# Mutating a minibinder against a Lahexavirus ATP-cone protein

The target, an ATP-cone domain-containing protein from Lahexavirus (possibly one domain of it): MVEVVNKGFQEPFDINRIIESVQTAMENAGYQDLQDALQIALEVQSKVLDKDVVSTEVLLDLVMERLMDLGNVYILKSYLLKSLGVPG

The starting 92-residue minibinder: MSFEEILEKIRDVVEEHEKNIDKHAEEAEKEGLDADEYLNRFLRKGMKEIRKVREKEKLSFMEYMQAQIFFFDAYEEFREKLKKRLEERKKQ

Predicted structure:
């Protein structure tokens, strides 16, 4: 099971946290097709399944790459602002 | 290079593209693309360059996210200008 390193803590990768974070960014940006968040989270999961450990920065980069596929910069900005607004 | 200088370089690159707005509008029209479709390559290129700067200048994760947000703010302004210019050109 892949572990996520967050501020020195390791915790299990939880696809639901990715889904929720992406959906929130979509909602804040006015993007209507919230089901795309599941597809994005699954694609991110597929990129990390063979790892023992992944950093939150790697997860951010993977999510941002998938969000660029949607062609909506407001979702990208919203996702980053949410990431900064929840320092932990 | 200081973090403030990095942000200024990001602004300068986007401003240079804004100065060439009609060239970009012509290219988008030739390719049959709306503003978002046309600018996606600039979005992706800018993100890639910021990632390179992150590694080269050893930016903190916080600085990395801040540079990305700064780029998105500048990109949004450019995108809006291109979108309006394309609409103006359609009315001719």

The target site was mostly helical. Binder helix 2 faced the target's acidic Glu57, Asp61, Glu65 and Asp69, along with Met64 and Met68. Binder helix 3 lay across the target's nonpolar Leu60, Val73, Leu76, Leu80, Leu81 and Leu84, and also reached its Tyr74 and Lys77.

All structures and binding effects here came from computation, not measurement. A script chose each trial's mutations and applied them to the current lead, initially the starting design.

## Trial 1: I69E + F72Y + E76Y

With I69E + F72Y + E76Y, predicted binding was sharply reduced. No reliable pose emerged, so the new contacts were unknown. Binder Ile69 and Phe72 had rested on target leucines, where a charge or hydroxyl may be costly to bury, and Tyr76 could not replace Glu76's salt bridge to target Lys77.

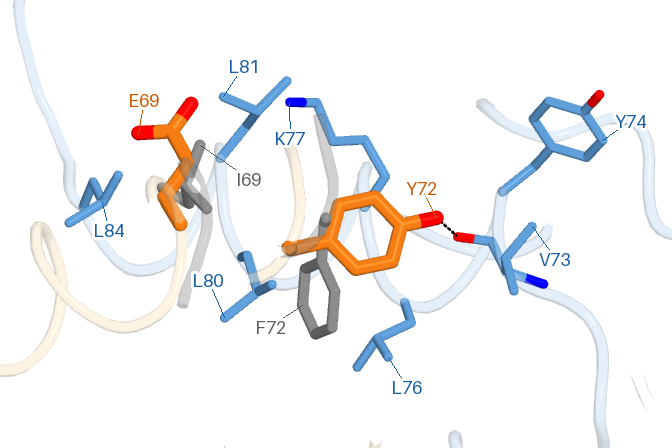
F72Y and I69E, with old side chains in gray, new ones in orange, and target residues including Leu76, Leu80 and Leu81 in blue. Dashes in these pictures mark polar contacts in a single prediction; the text follows the consensus of the predictions, so the two can differ.

## Trial 2: M62F + M65T + I69V

M62F + M65T + I69V ranked lower than the start. Binder Phe62 kept contact with target Leu84, but Thr65 traded target Leu60 for Leu80, and Val69 no longer reached Leu84. The shorter side chains probably covered this nonpolar patch less well.

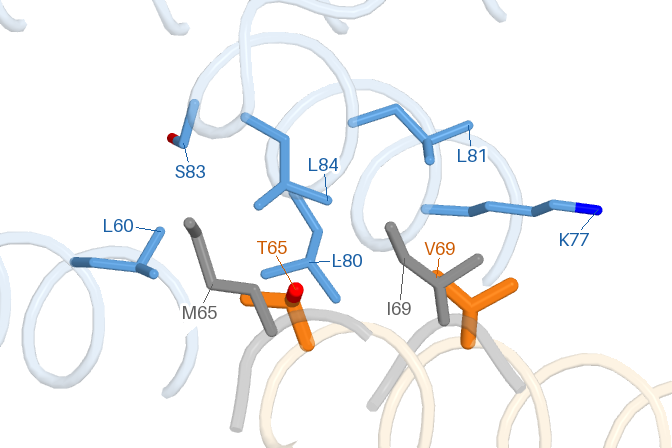
M65T and I69V beside target Leu60, Leu80, Leu81 and Leu84.

## Trial 3: Y75H + E76D

Y75H + E76D left predicted binding essentially unchanged and was not kept. Both binder positions let go of target Val73, while Asp76 preserved the salt bridge to target Lys77. Either that packing mattered little or gains elsewhere offset it, such as a hydrogen bond from binder Asn40 to the backbone of target Gly71.

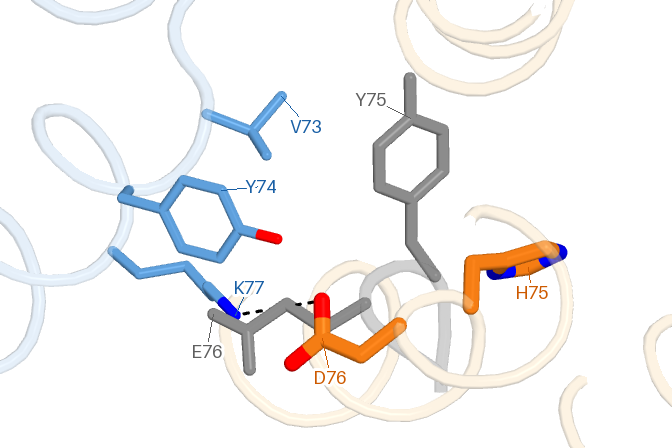
E76D and Y75H near target Val73, Tyr74 and Lys77.

## Trial 4: R54Q + I69F

After R54Q + I69F, computed binding went down steeply. Binder Arg54 had formed a salt bridge with target Glu57, which neutral Gln54 only grazed. Binder Phe69 met target Lys77 and Leu80 but lost Leu81 and Leu84. The missing charge, an ill-fitting ring or both could have been responsible.

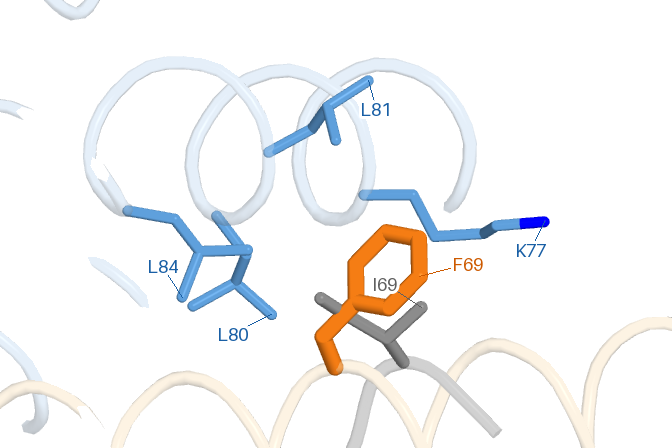
I69F among target Lys77, Leu80, Leu81 and Leu84.

## Trial 5: L43M + F61Y

The L43M + F61Y design ranked lower. Binder Met43 still sat against target Met68 and Leu76, and Tyr61 against target Glu57 and Leu60, so the contacts did not explain the drop.

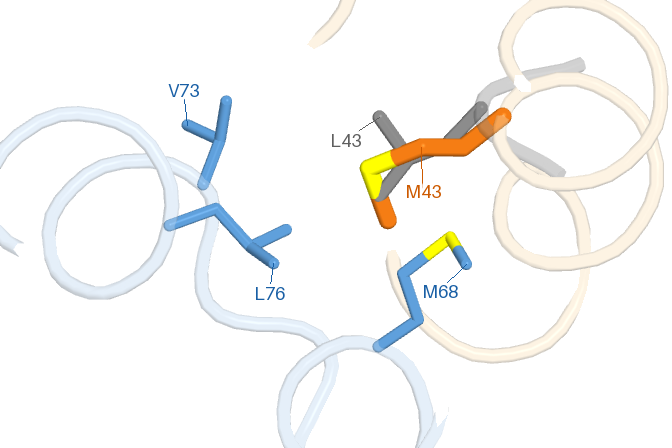
L43M with target Met68, Val73 and Leu76.

## Trial 6: R54D + M65E

R54D + M65E greatly reduced predicted binding. Binder Asp54 put a negative charge beside target Glu57, likely turning attraction into repulsion. Binder Glu65 gained a hydrogen bond to target Ser83, but brought a charge to target Leu60 and Leu84, where nonpolar methionine had been.

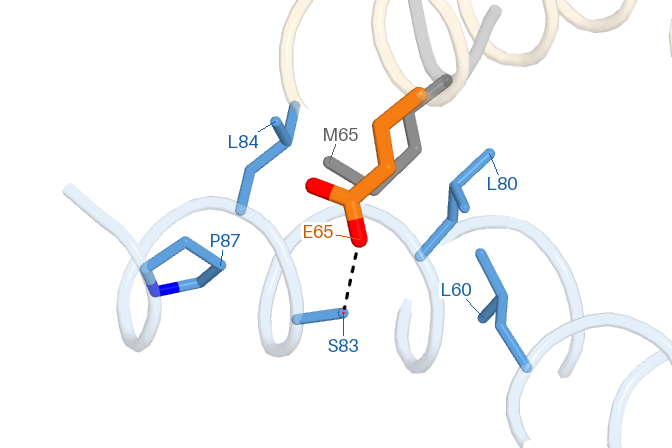
M65E beside target Leu60, Ser83 and Leu84.

## Trial 7: F61W + E76Q

With F61W + E76Q, computed binding went down. The larger binder Trp61 found no new partners. Binder Gln76 stayed against target Val73 and Tyr74 but lacked the charge for a salt bridge with Lys77, a plausible part of the cost.

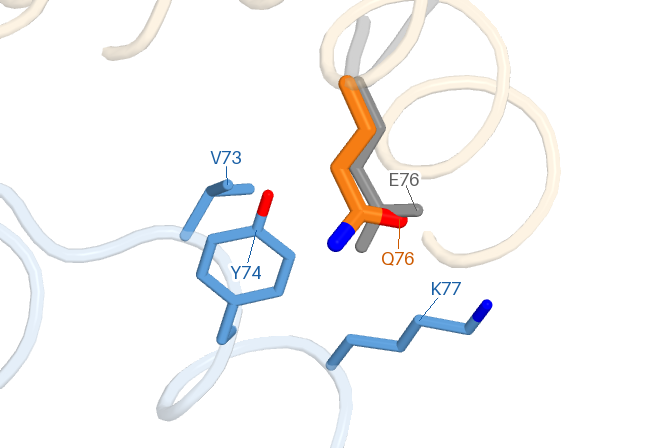
E76Q near target Val73, Tyr74 and Lys77.

## Trial 8: M47L + R54Y + M65T

M47L + R54Y + M65T ranked far lower than the start, which remained the current lead. Binder Leu47 lost target Met64, Thr65 lost target Leu60, and Tyr54 replaced the salt bridge to target Glu57 with a hydrogen bond and packing. Thinner nonpolar contact and the lost charge may have added up.

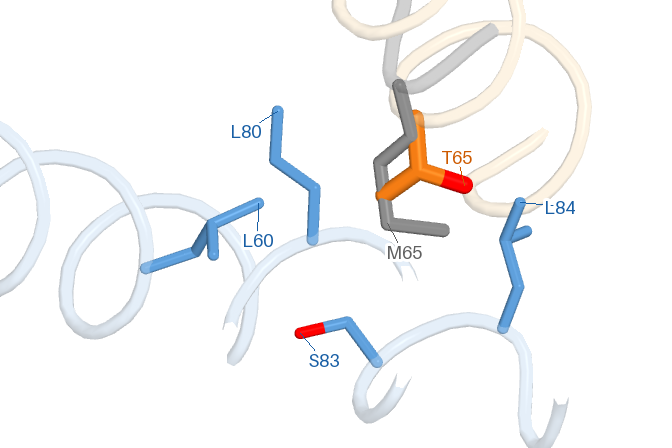
M65T with target Leu60, Leu80, Ser83 and Leu84.

## Trial 9: R51K + Q68K

R51K + Q68K improved predicted binding and became the current lead. Binder Lys51 gave up arginine's salt bridges to target Asp61 and Glu65, but binder Lys68 paired with Asp61 while still lying against target Leu80. Lysine may suit this boundary because its carbon chain can pack while its charged tip reaches an acid.

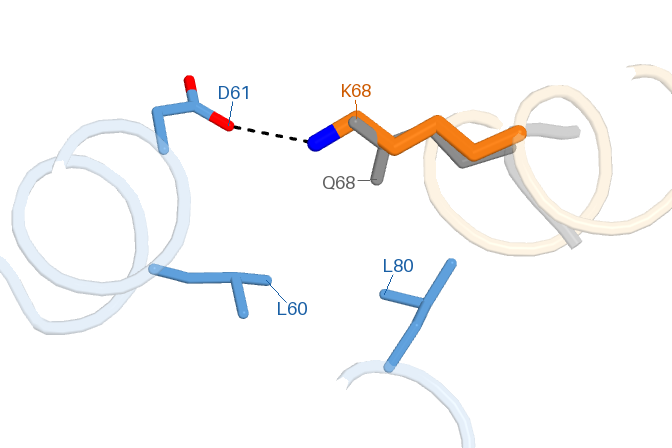
Q68K beside target Leu60, Asp61 and Leu80.

## Trial 10: R54A + M65I

Adding R54A + M65I gave a design that ranked lower than the new lead. Binder Ala54 made no lasting contact, and Ile65 held target Leu60 and Leu84 but not Leu80. As in earlier replacements of binder Arg54, losing the salt bridge to target Glu57 was a likely cost.

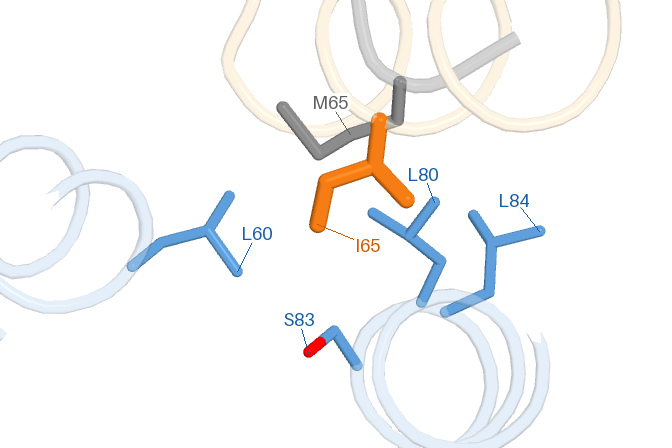
M65I among target Leu60, Leu80, Ser83 and Leu84.

## Trial 11: I69L + F72L

With I69L + F72L, computed binding went up, and both mutations joined the current lead. Local contacts did not explain the gain: binder Leu69 kept only target Leu81, and Leu72 lost target Met64 while retaining Val73, Leu76, Lys77 and Leu80. The helices may have settled differently, since new hydrogen bonds linked binder Asn40 to the backbone of target Met68, and binder Glu76 to target Tyr74.

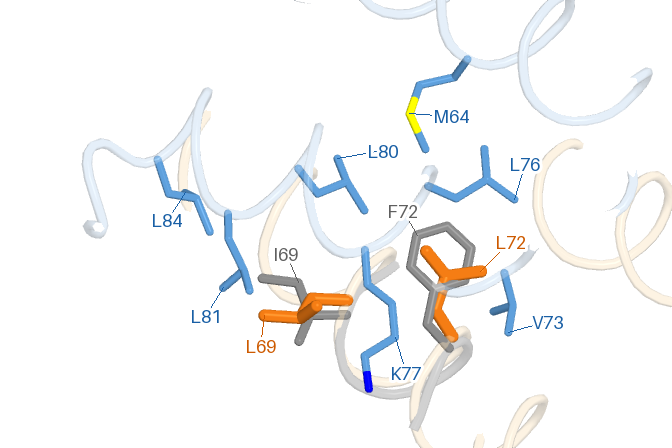
F72L and I69L with target Met64, Val73, Leu76, Leu80 and Leu81.

## Trial 12: L43F + D73E

L43F + D73E ranked much lower. Binder Phe43 touched the same target Met68 and Leu76 as leucine had, perhaps with too much bulk. Binder Glu73 lost aspartate's salt bridge to target Lys77 despite having the same charge, suggesting that length mattered.

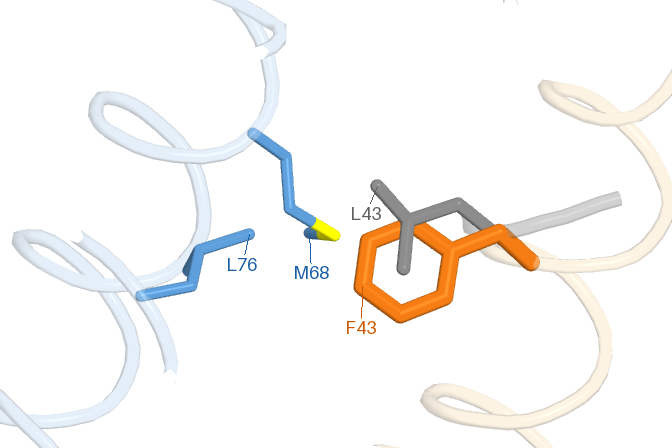
L43F beside target Met68 and Leu76.

## Trial 13: R44Y + L72A + D73E

Under R44Y + L72A + D73E, predicted binding was heavily reduced. Binder Tyr44 made hydrogen bonds in place of the salt bridge to target Asp69, and Glu73 again formed no ion pair with target Lys77. Binder Ala72 hardly reached the target, probably leaving leucine's space unfilled.

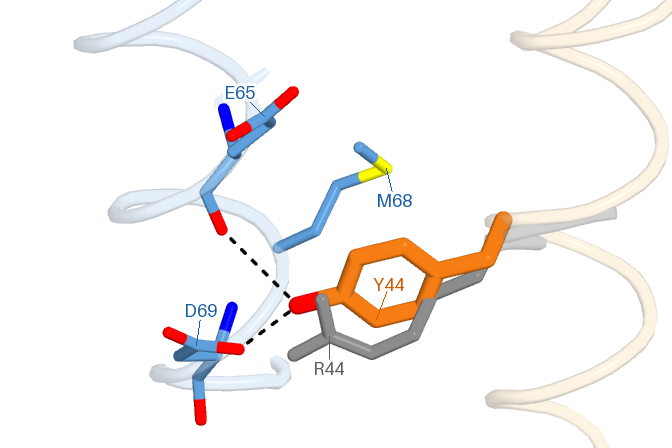
R44Y near target Glu65, Met68 and Asp69.

## Trial 14: R44Q + K68M

R44Q + K68M sent computed binding far down. Binder Gln44 made only a hydrogen bond to the backbone of target Met68, while the binder's own Met68 stayed on target Leu80. These positions lost their salt bridges to target Asp69 and Asp61, consistent with the acidic surface preferring positive partners.

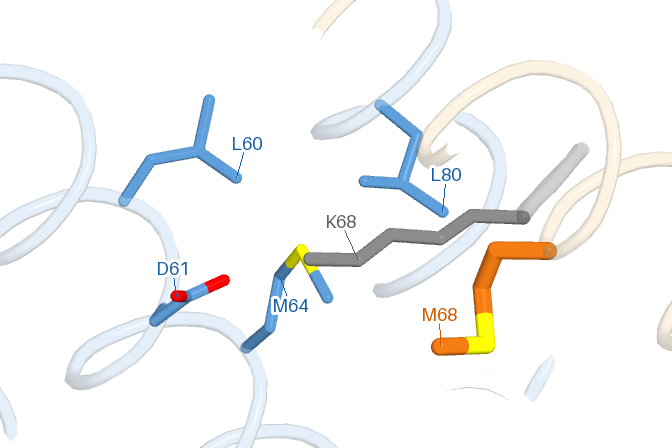
K68M with target Leu60, Asp61, Met64 and Leu80.

## Trial 15: L43M + R44M + L69Y

The L43M + R44M + L69Y variant ranked far lower. Binder Met43 kept leucine's partners, and Tyr69 added target Lys77 and Leu80, but binder Met44 only brushed target Met68 and Asp69. The extra ring contacts apparently did not make up for arginine, and may themselves have reflected crowding.

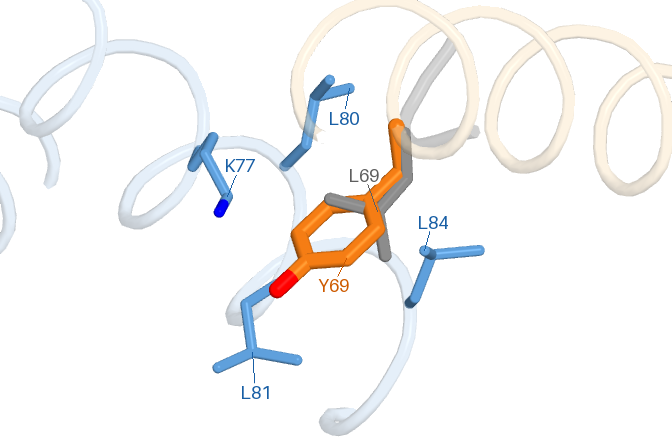
L69Y among target Lys77, Leu80, Leu81 and Leu84.

## Trial 16: Y64R + L72Y + Y75S

Y64R + L72Y + Y75S reduced predicted binding severely, leaving no trustworthy pose to inspect. Binder Tyr64 had hydrogen-bonded to target Asp61, and Tyr75 had covered target Val73. Binder Tyr72 also appeared in trial 1, which likewise lacked a pose, making it a suspect, though it was never tested alone.

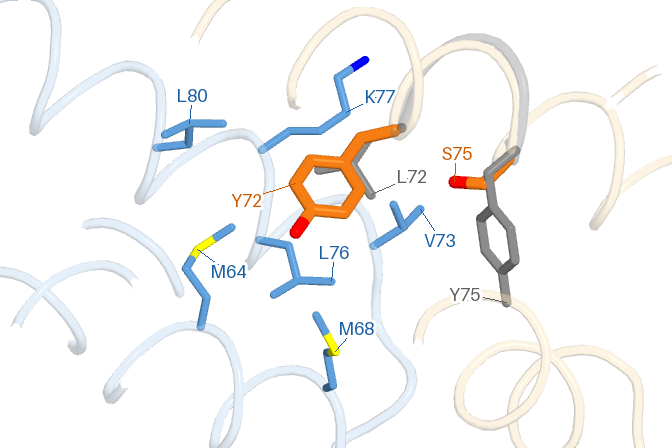
L72Y and Y75S near target Met64, Val73, Leu76 and Leu80.

## Trial 17: F61L + M62D + M65I

F61L + M62D + M65I ranked higher and was kept. Binder Leu61 stayed against target Glu57, Asp62 added a hydrogen bond to the backbone of target Gly85, and Ile65 extended methionine's contacts to target Leu80 and Ser83. Elsewhere, binder Arg44 and Lys51 gained salt bridges, while Lys68 lost its link to target Asp61. M65I had ranked lower alongside R54A, so the gain could not be assigned to isoleucine alone.

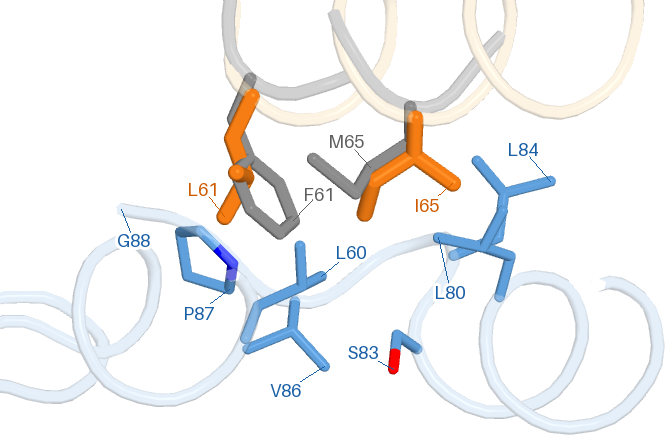
M65I and F61L beside target Leu60, Leu80, Ser83 and Leu84.

## The final design

The design from trial 17 was the best overall and ranked far higher than the start, with a confidently predicted interface. It carried R51K + F61L + M62D + M65I + Q68K + I69L + F72L.

Its sequence: MSFEEILEKIRDVVEEHEKNIDKHAEEAEKEGLDADEYLNRFLRKGMKEIKKVREKEKLSLDEYIQAKLFFLDAYEEFREKLKKRLEERKKQ

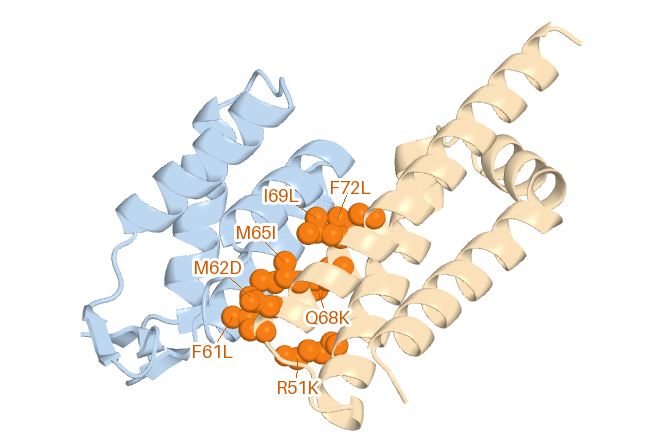
The final complex, with the target in pale blue, the binder in pale orange, and side chains that differ from the start as orange spheres.

## What this target wants from a binder

Every trial combined mutations, so preferences at single positions are inferences.

Opposite the target's acidic stretch, the predictions favored positive charge. Binder Arg44 paired with target Glu65 and Asp69, and Arg54 with target Glu57, and every design replacing either arginine ranked lower. Lysines at binder positions 51 and 68 were favored together. Around target Lys77, the preference reversed to acids: binder Asp73, and glutamate or aspartate at 76.

On the nonpolar surface, the predictions favored medium-sized aliphatic side chains: binder Leu43, Ile65, Leu69 and Leu72. These were supported by binder Met47 and Tyr64, with Leu61 and Asp62 at the edge.

The changes to avoid, judging by the lower-ranked designs, were aromatic rings at binder positions 43 and 69, threonine or glutamate at 65, glutamate or valine at 69, tyrosine or alanine at 72, larger rings at 61, and glutamate at 73.